# Side-chain swaps in a minibinder against a Streptomyces WXG100 protein

The target is a WXG100 family type VII secretion target from Streptomyces.

Target sequence: MCRTRTTAGLSSRAALPCLGSWAVSHTFEELVAKQRAADEAHTRVEQLRQNYGPPAQERWTGLQSETYETAWRAWRDLARDLQAALNEYASDEGRPRTEVEADVERAARPAGEDDGTGPREP

Starting binder sequence: MTKEEVQKAFDKADKIAKKLLKAAAEGKPVSDNRKELYQVVKDLAEIYTEAKKLGEHETAFDAADRILELWRGYKKDPDFVNYVQEIFVELAQ

Modelled complex:
């Protein structure tokens, strides 16, 4: 019934590197940075589509398809990270998630950008 | 759709996608299940869109993940790859 304490590293445990991650606590500025990262990734997805043209009009090469998939996946991963952080922040603040999301999106807008349609989250 | 309907639709599509992913892992070609494969991708894309509208973010992410997995699982078929590319272009708009 023993667990393995063999590797002896009978470390006194408390110094474990898995001590809680401080990342579960977010600031509003961290959310804005995450929003900008997701927006930038979305812009890259749209730029690739613009450069390659609609796939219905002309089939993409294998390299183009892999490059687009990689960009789409990166955007999705950043969007997922942002959504998790928004949920945690809104919960910690006791605010509706949609209100926080709107505030973060507004703060993430580039100062010189028109209010055009910029990239959208997934 | 309601949140419950979206989740039910996802569970159904997910079961089909996992069957098709197993077939891909066994080396089976798209032609063995072409109609079902194209339909489940279309269904997952619709689920993604509806889940986003409802704020059901995890369901939306799960739907996108299944499409990406199917894309990779069947990447030797250029017609299917192009079909999924069109889907992803639409979902990114």
């Amino acid at each position: 019934m023993c667990r393995t304490r063999t590797t002896a590293g009978l470390s006194s445990r408390a110094a474990l590197p898995c001590l809680g991650s401080w990342a579960v606590s977010h600031t509003f500025e961290e959310l804005v940075a995450k929003q900008r990262a997701a927006d930038e990734a979305h812009t890259r997805v749209e730029q690739l589509r613009q450069n390659y043209g609609p796939p219905a009009q002309e089939r993409w090469t294998g390299l183009q398809s892999e490059t687009y998939e990689t960009a789409w996946r990166a955007w999705r991963d950043l969007a997922r990270d942002l959504q998790a952080a928004l949920n945690e922040y809104a919960s910690d603040e006791g605010r509706p998630r949609t209100e926080v999301e709107a505030d973060v999106e507004r703060a993430a807008r580039p100062a010189g950008e028109d209010d055009g349609t910029g990239p959208r989250e997934p | 759709m309601t949140k419950e309907e979206v989740q039910k639709a996802f569970d159904k599509a997910d079961k089909i996608a996992k069957k098709l992913l197993k077939a891909a892992a066994e080396g089976k070609p798209v032609s063995d299940n072409r109609k079902e494969l194209y339909q489940v991708v279309k269904d997952l894309a619709e689920i993604y869109t509806e889940a986003k509208k409802l704020g059901e973010h995890e369901t939306a992410f799960d739907a996108a993940d299944r499409i990406l997995e199917l894309w990779r699982g069947y990447k030797k078929d250029p017609d299917f790859v192009n079909y999924v590319q069109e889907i992803f272009v639409e979902l990114a708009q």

All structures and rankings here reflect how a prediction model sees the interface, and none comes from a lab measurement.

## Round 1: valine in place of Trp71

The binder's Trp71, in helix 3, lies against the target's Glu69. With valine there, the design ranks far worse than the parent sequence, meaning the best design so far, which is replaced only when a swap ranks better.

The model finds no convincing placement for the variant. Valine probably cannot reach across the gap that the broad indole ring fills.

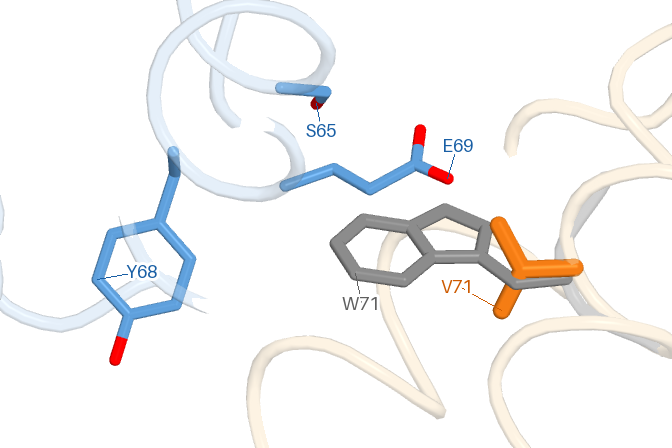
Valine (orange) in place of Trp71 (gray), overlaid on the parent's pose, with target residues Ser65, Tyr68 and Glu69 (blue). Only one of the repeated predictions is pictured each time, with dashes for its possible hydrogen bonds; only those that persist from model to model count as bonds in the text.

## Round 2: aspartate in place of Gln85

In the binder's helix 4, Gln85 touches the target's Trp60 and hydrogen bonds to its Ser65. Aspartate ranks far worse.

No reliable complex emerges. A likely cause is that aspartate brings a negative charge up to an aromatic surface while giving up the amide's ability to donate hydrogen bonds.

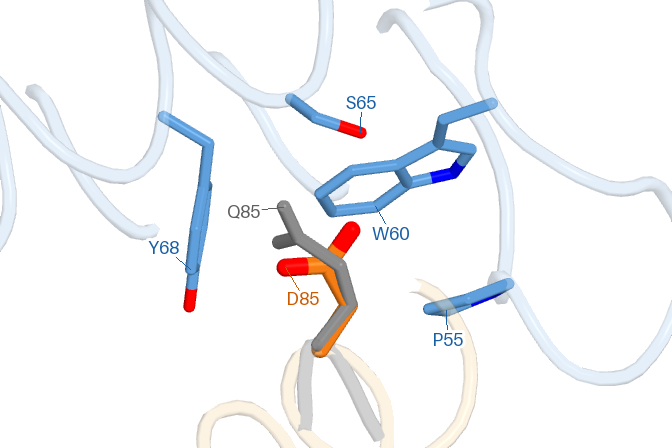
Aspartate in place of Gln85, overlaid on the parent's pose, with the target's Pro55, Trp60, Ser65 and Tyr68.

## Round 3: glutamate in place of Tyr48

Tyr48 reaches from the binder's helix 2 to Pro122, the target's last residue. The swap to glutamate ranks far worse and leaves the docking uncertain.

Aromatic rings stack well against proline, and a flexible, charged side chain is presumably a poor substitute for that flat face.

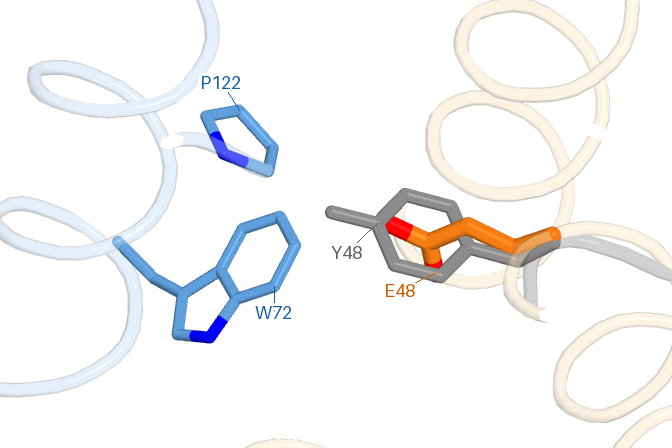
Glutamate in place of Tyr48, set on the parent's pose, beside the target's Trp72 and Pro122.

## Round 4: histidine in place of Phe61

On the binder's helix 3, Phe61 nestles among the target's Arg76, Ala79, Arg80 and Gln83. The histidine variant ranks far worse, with no dependable pose.

Histidine keeps a ring, but a smaller, more polar one. The patch formed by alanine and the carbon stems of the arginines seems to prefer a hydrophobic partner.

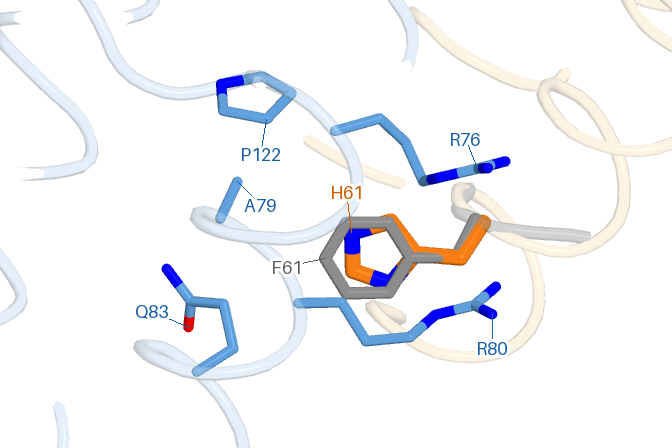
Histidine in place of Phe61, overlaid on the parent's pose, with the target's Arg76, Ala79, Arg80 and Gln83.

## Round 5: valine in place of Pro78

The binder's Pro78, at the start of helix 4, only grazes the target's Arg59. Valine here ranks far worse.

The model cannot settle on a complex, which so slight a contact does not explain. Proline may matter for the binder's own shape, since its constrained backbone suits the first turn of a helix.

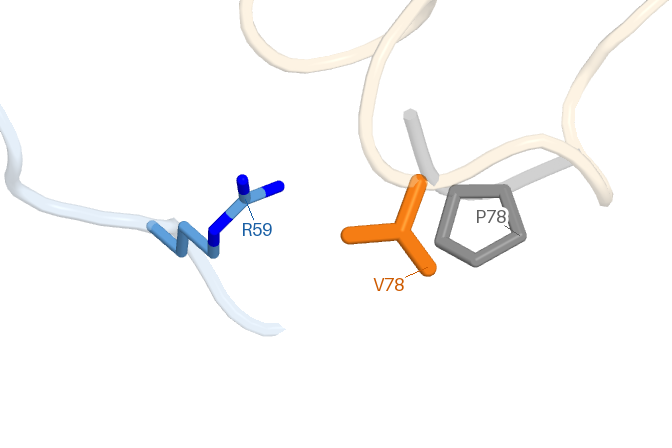
Valine in place of Pro78, near the target's Arg59.

## Round 6: tyrosine in place of Asp65

From the binder's helix 3, Asp65 forms salt bridges with the target's Arg76 and Arg80. With tyrosine, the design ranks far worse and has no trustworthy placement.

The swap both removes a charge and adds a bulky ring. Crowding against the arginines is a plausible cause, though this round alone cannot separate the effects.

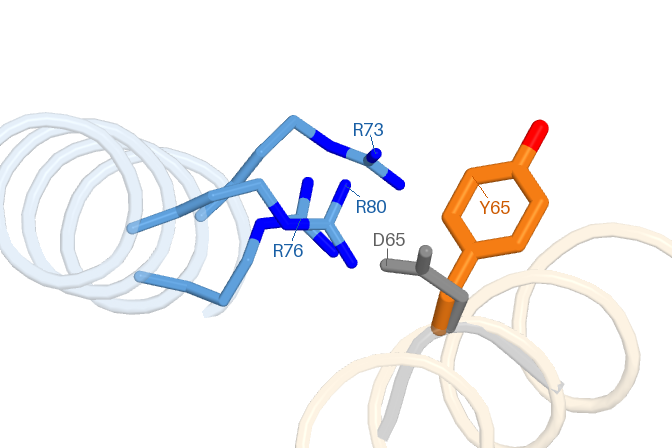
Tyrosine in place of Asp65, set on the parent's pose, with the target's Arg73, Arg76 and Arg80.

## Round 7: methionine in place of Arg72

The binder's Arg72, also in helix 3, makes a salt bridge with the target's Glu69 while sitting near the like charge of its Arg73. Methionine ranks far worse.

The predicted arrangement becomes unreliable. Pairing with the glutamate is apparently worth more than any relief from repulsion.

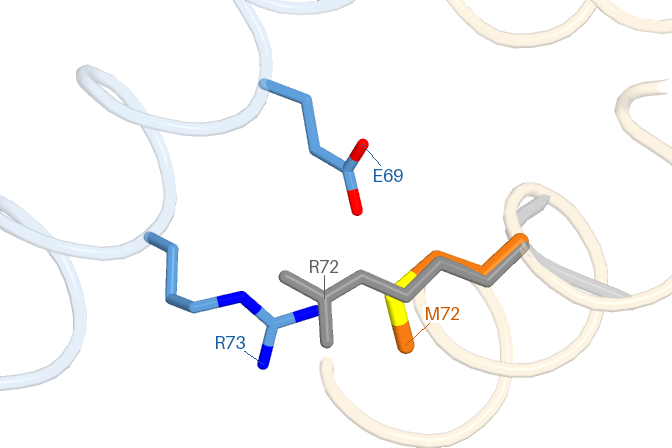
Methionine in place of Arg72, overlaid on the parent's pose, with the target's Glu69 and Arg73.

## Round 8: tyrosine in place of Pro78

This swap puts a large aromatic residue where the binder's Pro78 brushes the target's Arg59. It ranks far worse than the parent sequence, without a clear docking.

Valine and tyrosine differ greatly yet fare alike, which suggests that losing proline is the problem.

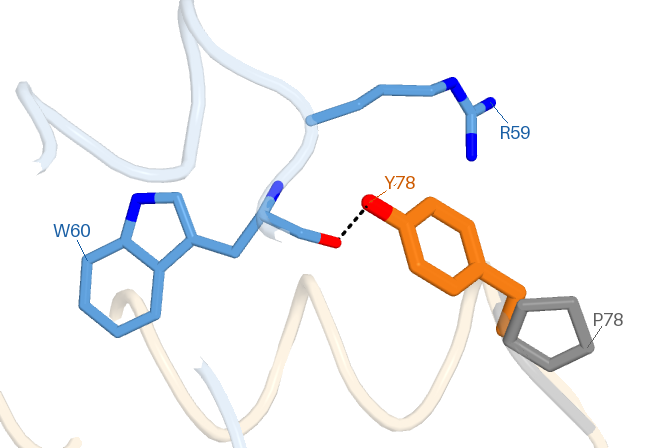
Tyrosine in place of Pro78, with the target's Arg59 and Trp60.

## Round 9: arginine in place of Val89

Val89, on the binder's helix 4, tucks between the target's Arg49, Pro55, Trp60 and Tyr68. The arginine variant ranks far worse.

The model offers no firm pose. Arginine is probably too long and polar for this largely hydrophobic pocket, and it would bring positive charge near the target's Arg49.

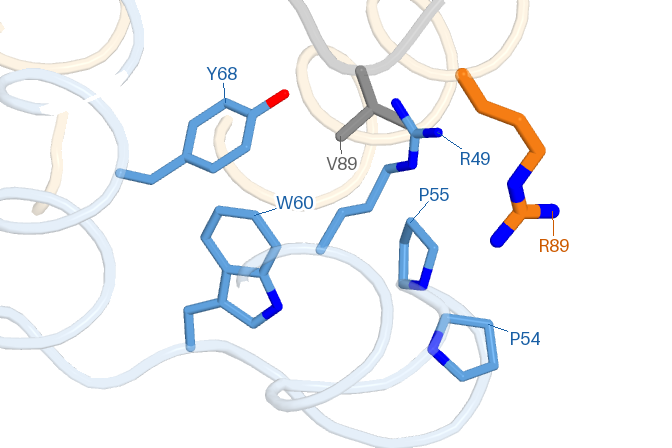
Arginine in place of Val89, among the target's Arg49, Pro54, Pro55, Trp60 and Tyr68.

## Round 10: aspartate in place of Glu86

The binder's Glu86, in helix 4, rests on the target's loop residues Pro55 and Ala56. Shortened to aspartate, the design ranks far worse, and its placement is uncertain.

The charge is unchanged, so lost reach may be responsible, or aspartate's weaker tendency to form a helix.

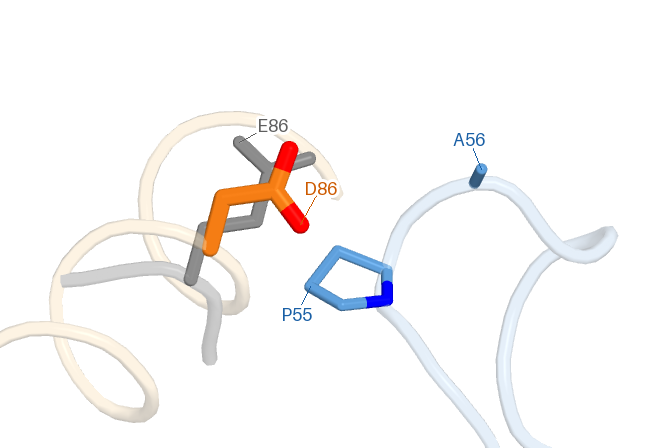
Aspartate in place of Glu86, beside the target's Pro55 and Ala56.

## Round 11: asparagine in place of Gln85

The binder's Gln85, which contacts the target's Trp60 and Ser65, now gives way to a shorter amide. The design ranks far better and becomes the parent sequence.

Asn85 keeps the hydrogen bond to Ser65 and the contact with Trp60, and also meets the target's Pro55. Elsewhere, the binder's Asn82 gains hydrogen bonds to the target backbone at Pro55 and Trp60, and the binder's Trp71 reaches the target's Glu66. The shorter side chain may let helix 4 settle closer to the loop. Aspartate is nearly the same size yet ranks far worse, so the neutral amide appears to matter too.

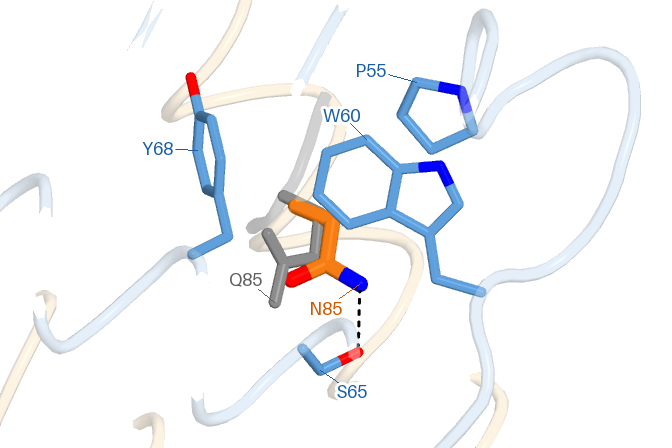
Asparagine in place of Gln85, with the target's Pro55, Trp60, Ser65 and Tyr68.

## Round 12: alanine in place of Leu91

Near the end of the binder's helix 4, Leu91 makes only glancing contact with the target's Trp72. Alanine ranks far worse than the new parent sequence.

No credible complex is predicted, and the target contacts do not account for that. Leucine may help hold the binder's own helices together.

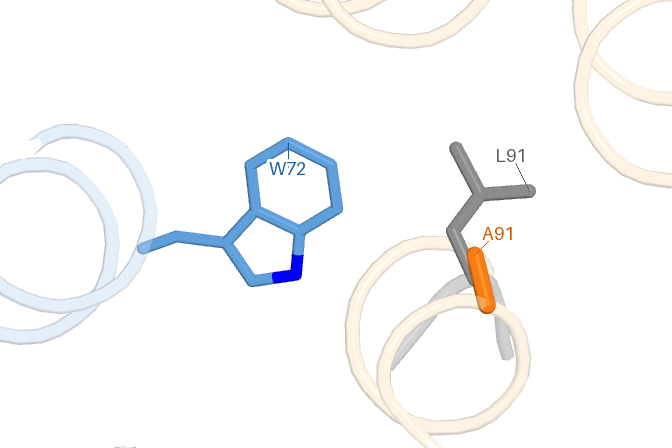
Alanine in place of Leu91, near the target's Trp72.

## Round 13: aspartate in place of Asn82

Asn82, in the binder's helix 4, hydrogen bonds to the target backbone at Pro55 and Trp60 and leans on its Arg59. With aspartate, the design ranks worse.

Asp82 stays against Arg59 and forms a salt bridge with it, but the backbone hydrogen bonds vanish. Aspartate cannot donate to a backbone carbonyl, and the new charge pair seems not to compensate.

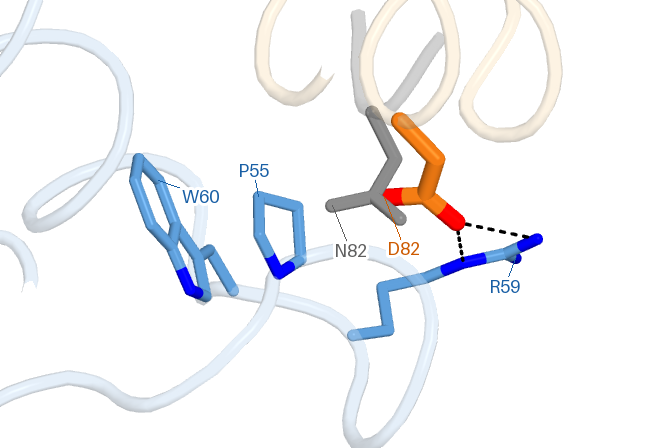
Aspartate in place of Asn82, with the target's Pro55, Arg59 and Trp60.

## Round 14: glutamine in place of Asp65

Here a neutral amide replaces the binder's Asp65, the partner of the target's Arg76 and Arg80. The variant ranks about the same, so the parent sequence stays.

Gln65 lies against Arg76 with no salt bridges, and the binder's Tyr48 and Lys52 lose hydrogen bonds to the target's tail. The charge therefore looks dispensable in this parent, which points toward bulk as tyrosine's problem in round 6.

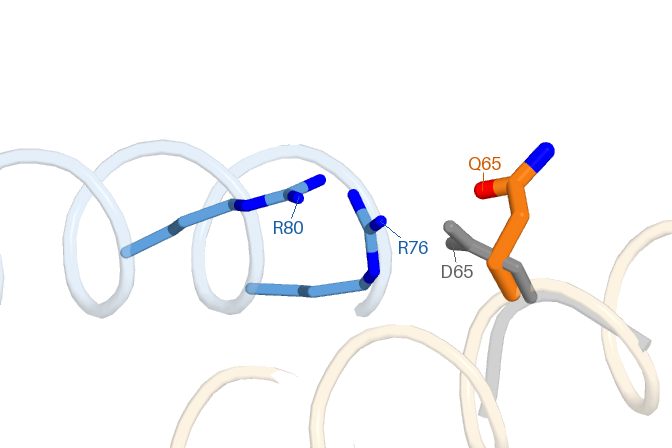
Glutamine in place of Asp65, with the target's Arg76 and Arg80.

## Round 15: lysine in place of Asn82

A long, positive side chain replaces the binder's Asn82, which holds the target's loop at Pro55, Arg59 and Trp60. This swap ranks far worse.

Lys82 finds no lasting partner, the binder shifts, and contacts with the target's Glu121 and Pro122 drop away. Like aspartate, lysine loses the backbone hydrogen bonds, and it may also be repelled by Arg59.

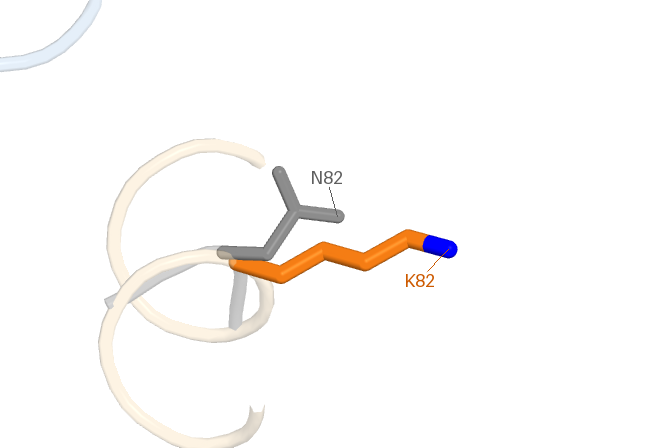
Lysine in place of Asn82, with the parent binder laid onto the new pose and no target residue near enough to draw.

## Round 16: isoleucine in place of Ala92

At the tip of the binder's helix 4, Ala92 touches the target's Trp75 and uses its own backbone to hydrogen bond to the target's His42. Isoleucine leaves the ranking essentially unchanged and is not kept.

Ile92 retains those contacts and also presses against the target's His42, Val45 and Trp72. Meanwhile, the binder's Tyr48 and Lys52 lose hydrogen bonds to the target's tail, so gains and losses may cancel.

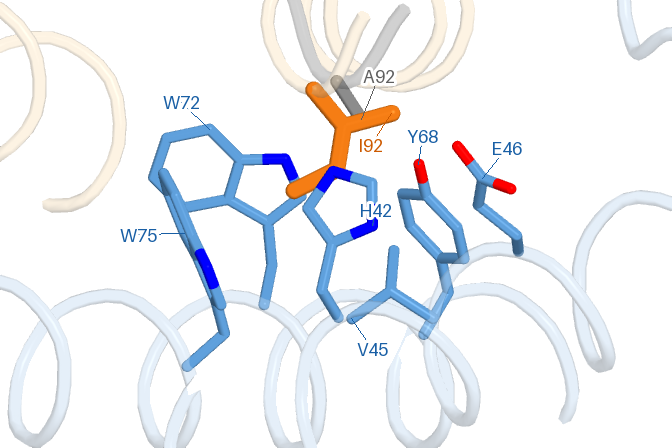
Isoleucine in place of Ala92, with target residues including His42, Val45, Trp72 and Trp75.

## Round 17: leucine in place of Phe88

In the parent sequence, Phe88 on helix 4 sits against the target's Tyr68 and Trp72, and its backbone hydrogen bonds to Trp72. Leucine ranks better and is carried forward.

Leu88 gives up Tyr68 but keeps the packing and hydrogen bond with Trp72, which the binder's Leu68 and Ala92 now also touch. A smaller hydrophobic side chain plausibly lets helices 3 and 4 close around that tryptophan.

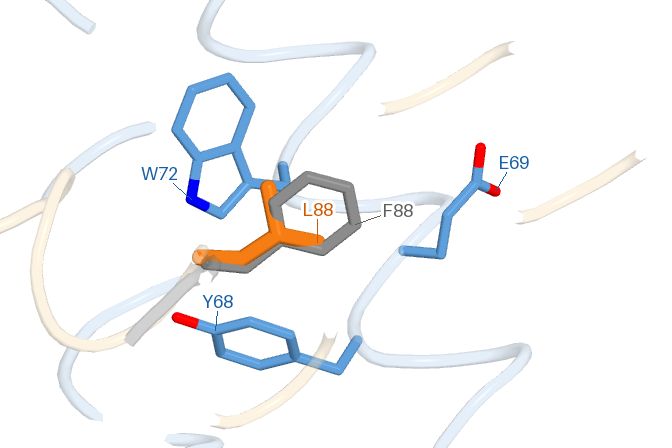
Leucine in place of Phe88, with the target's Tyr68, Glu69 and Trp72.

## Asparagine in place of Gln85 with leucine in place of Phe88

The best design overall carries these two swaps. It ranks far better than the start, and its interface is predicted with confidence.

Final binder sequence: MTKEEVQKAFDKADKIAKKLLKAAAEGKPVSDNRKELYQVVKDLAEIYTEAKKLGEHETAFDAADRILELWRGYKKDPDFVNYVNEILVELAQ

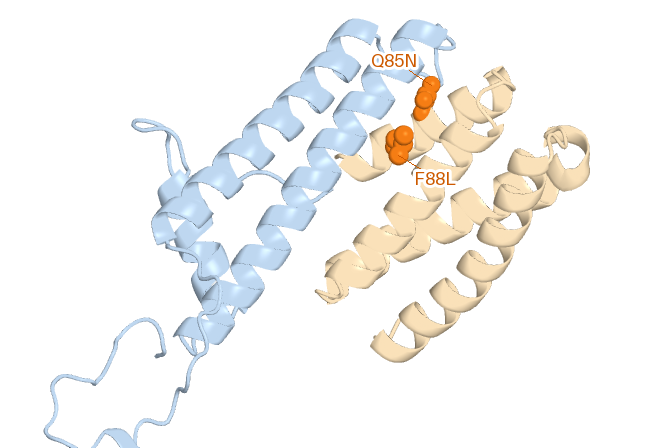
The whole final complex, with the target pale blue, the binder pale orange and the changed side chains, Asn85 and Leu88, as orange spheres.

## What this target wants from a binder

Facing the target's loop around Pro55 and Trp60, the predictions favor short, neutral amides at binder positions 82 and 85, with glutamate at 86 and a compact hydrophobic residue at 89. Against the target's Trp72, they prefer leucine to phenylalanine at binder position 88.

Elsewhere on the binder, they favor keeping the aromatic Tyr48, Phe61 and Trp71, along with Arg72 opposite the target's Glu69. The binder's Pro78 and Leu91 are also worth keeping despite their light contacts, probably for structural reasons. Binder position 65 tolerates glutamine and 92 tolerates isoleucine, with no gain from either.

The predictions argue against charge at binder positions 82, 85 and 89, a bulky ring at 65, and a shorter acid at 86. An added salt bridge or a larger side chain need not improve predicted binding, so judge each swap by what it does to the surrounding contacts as well.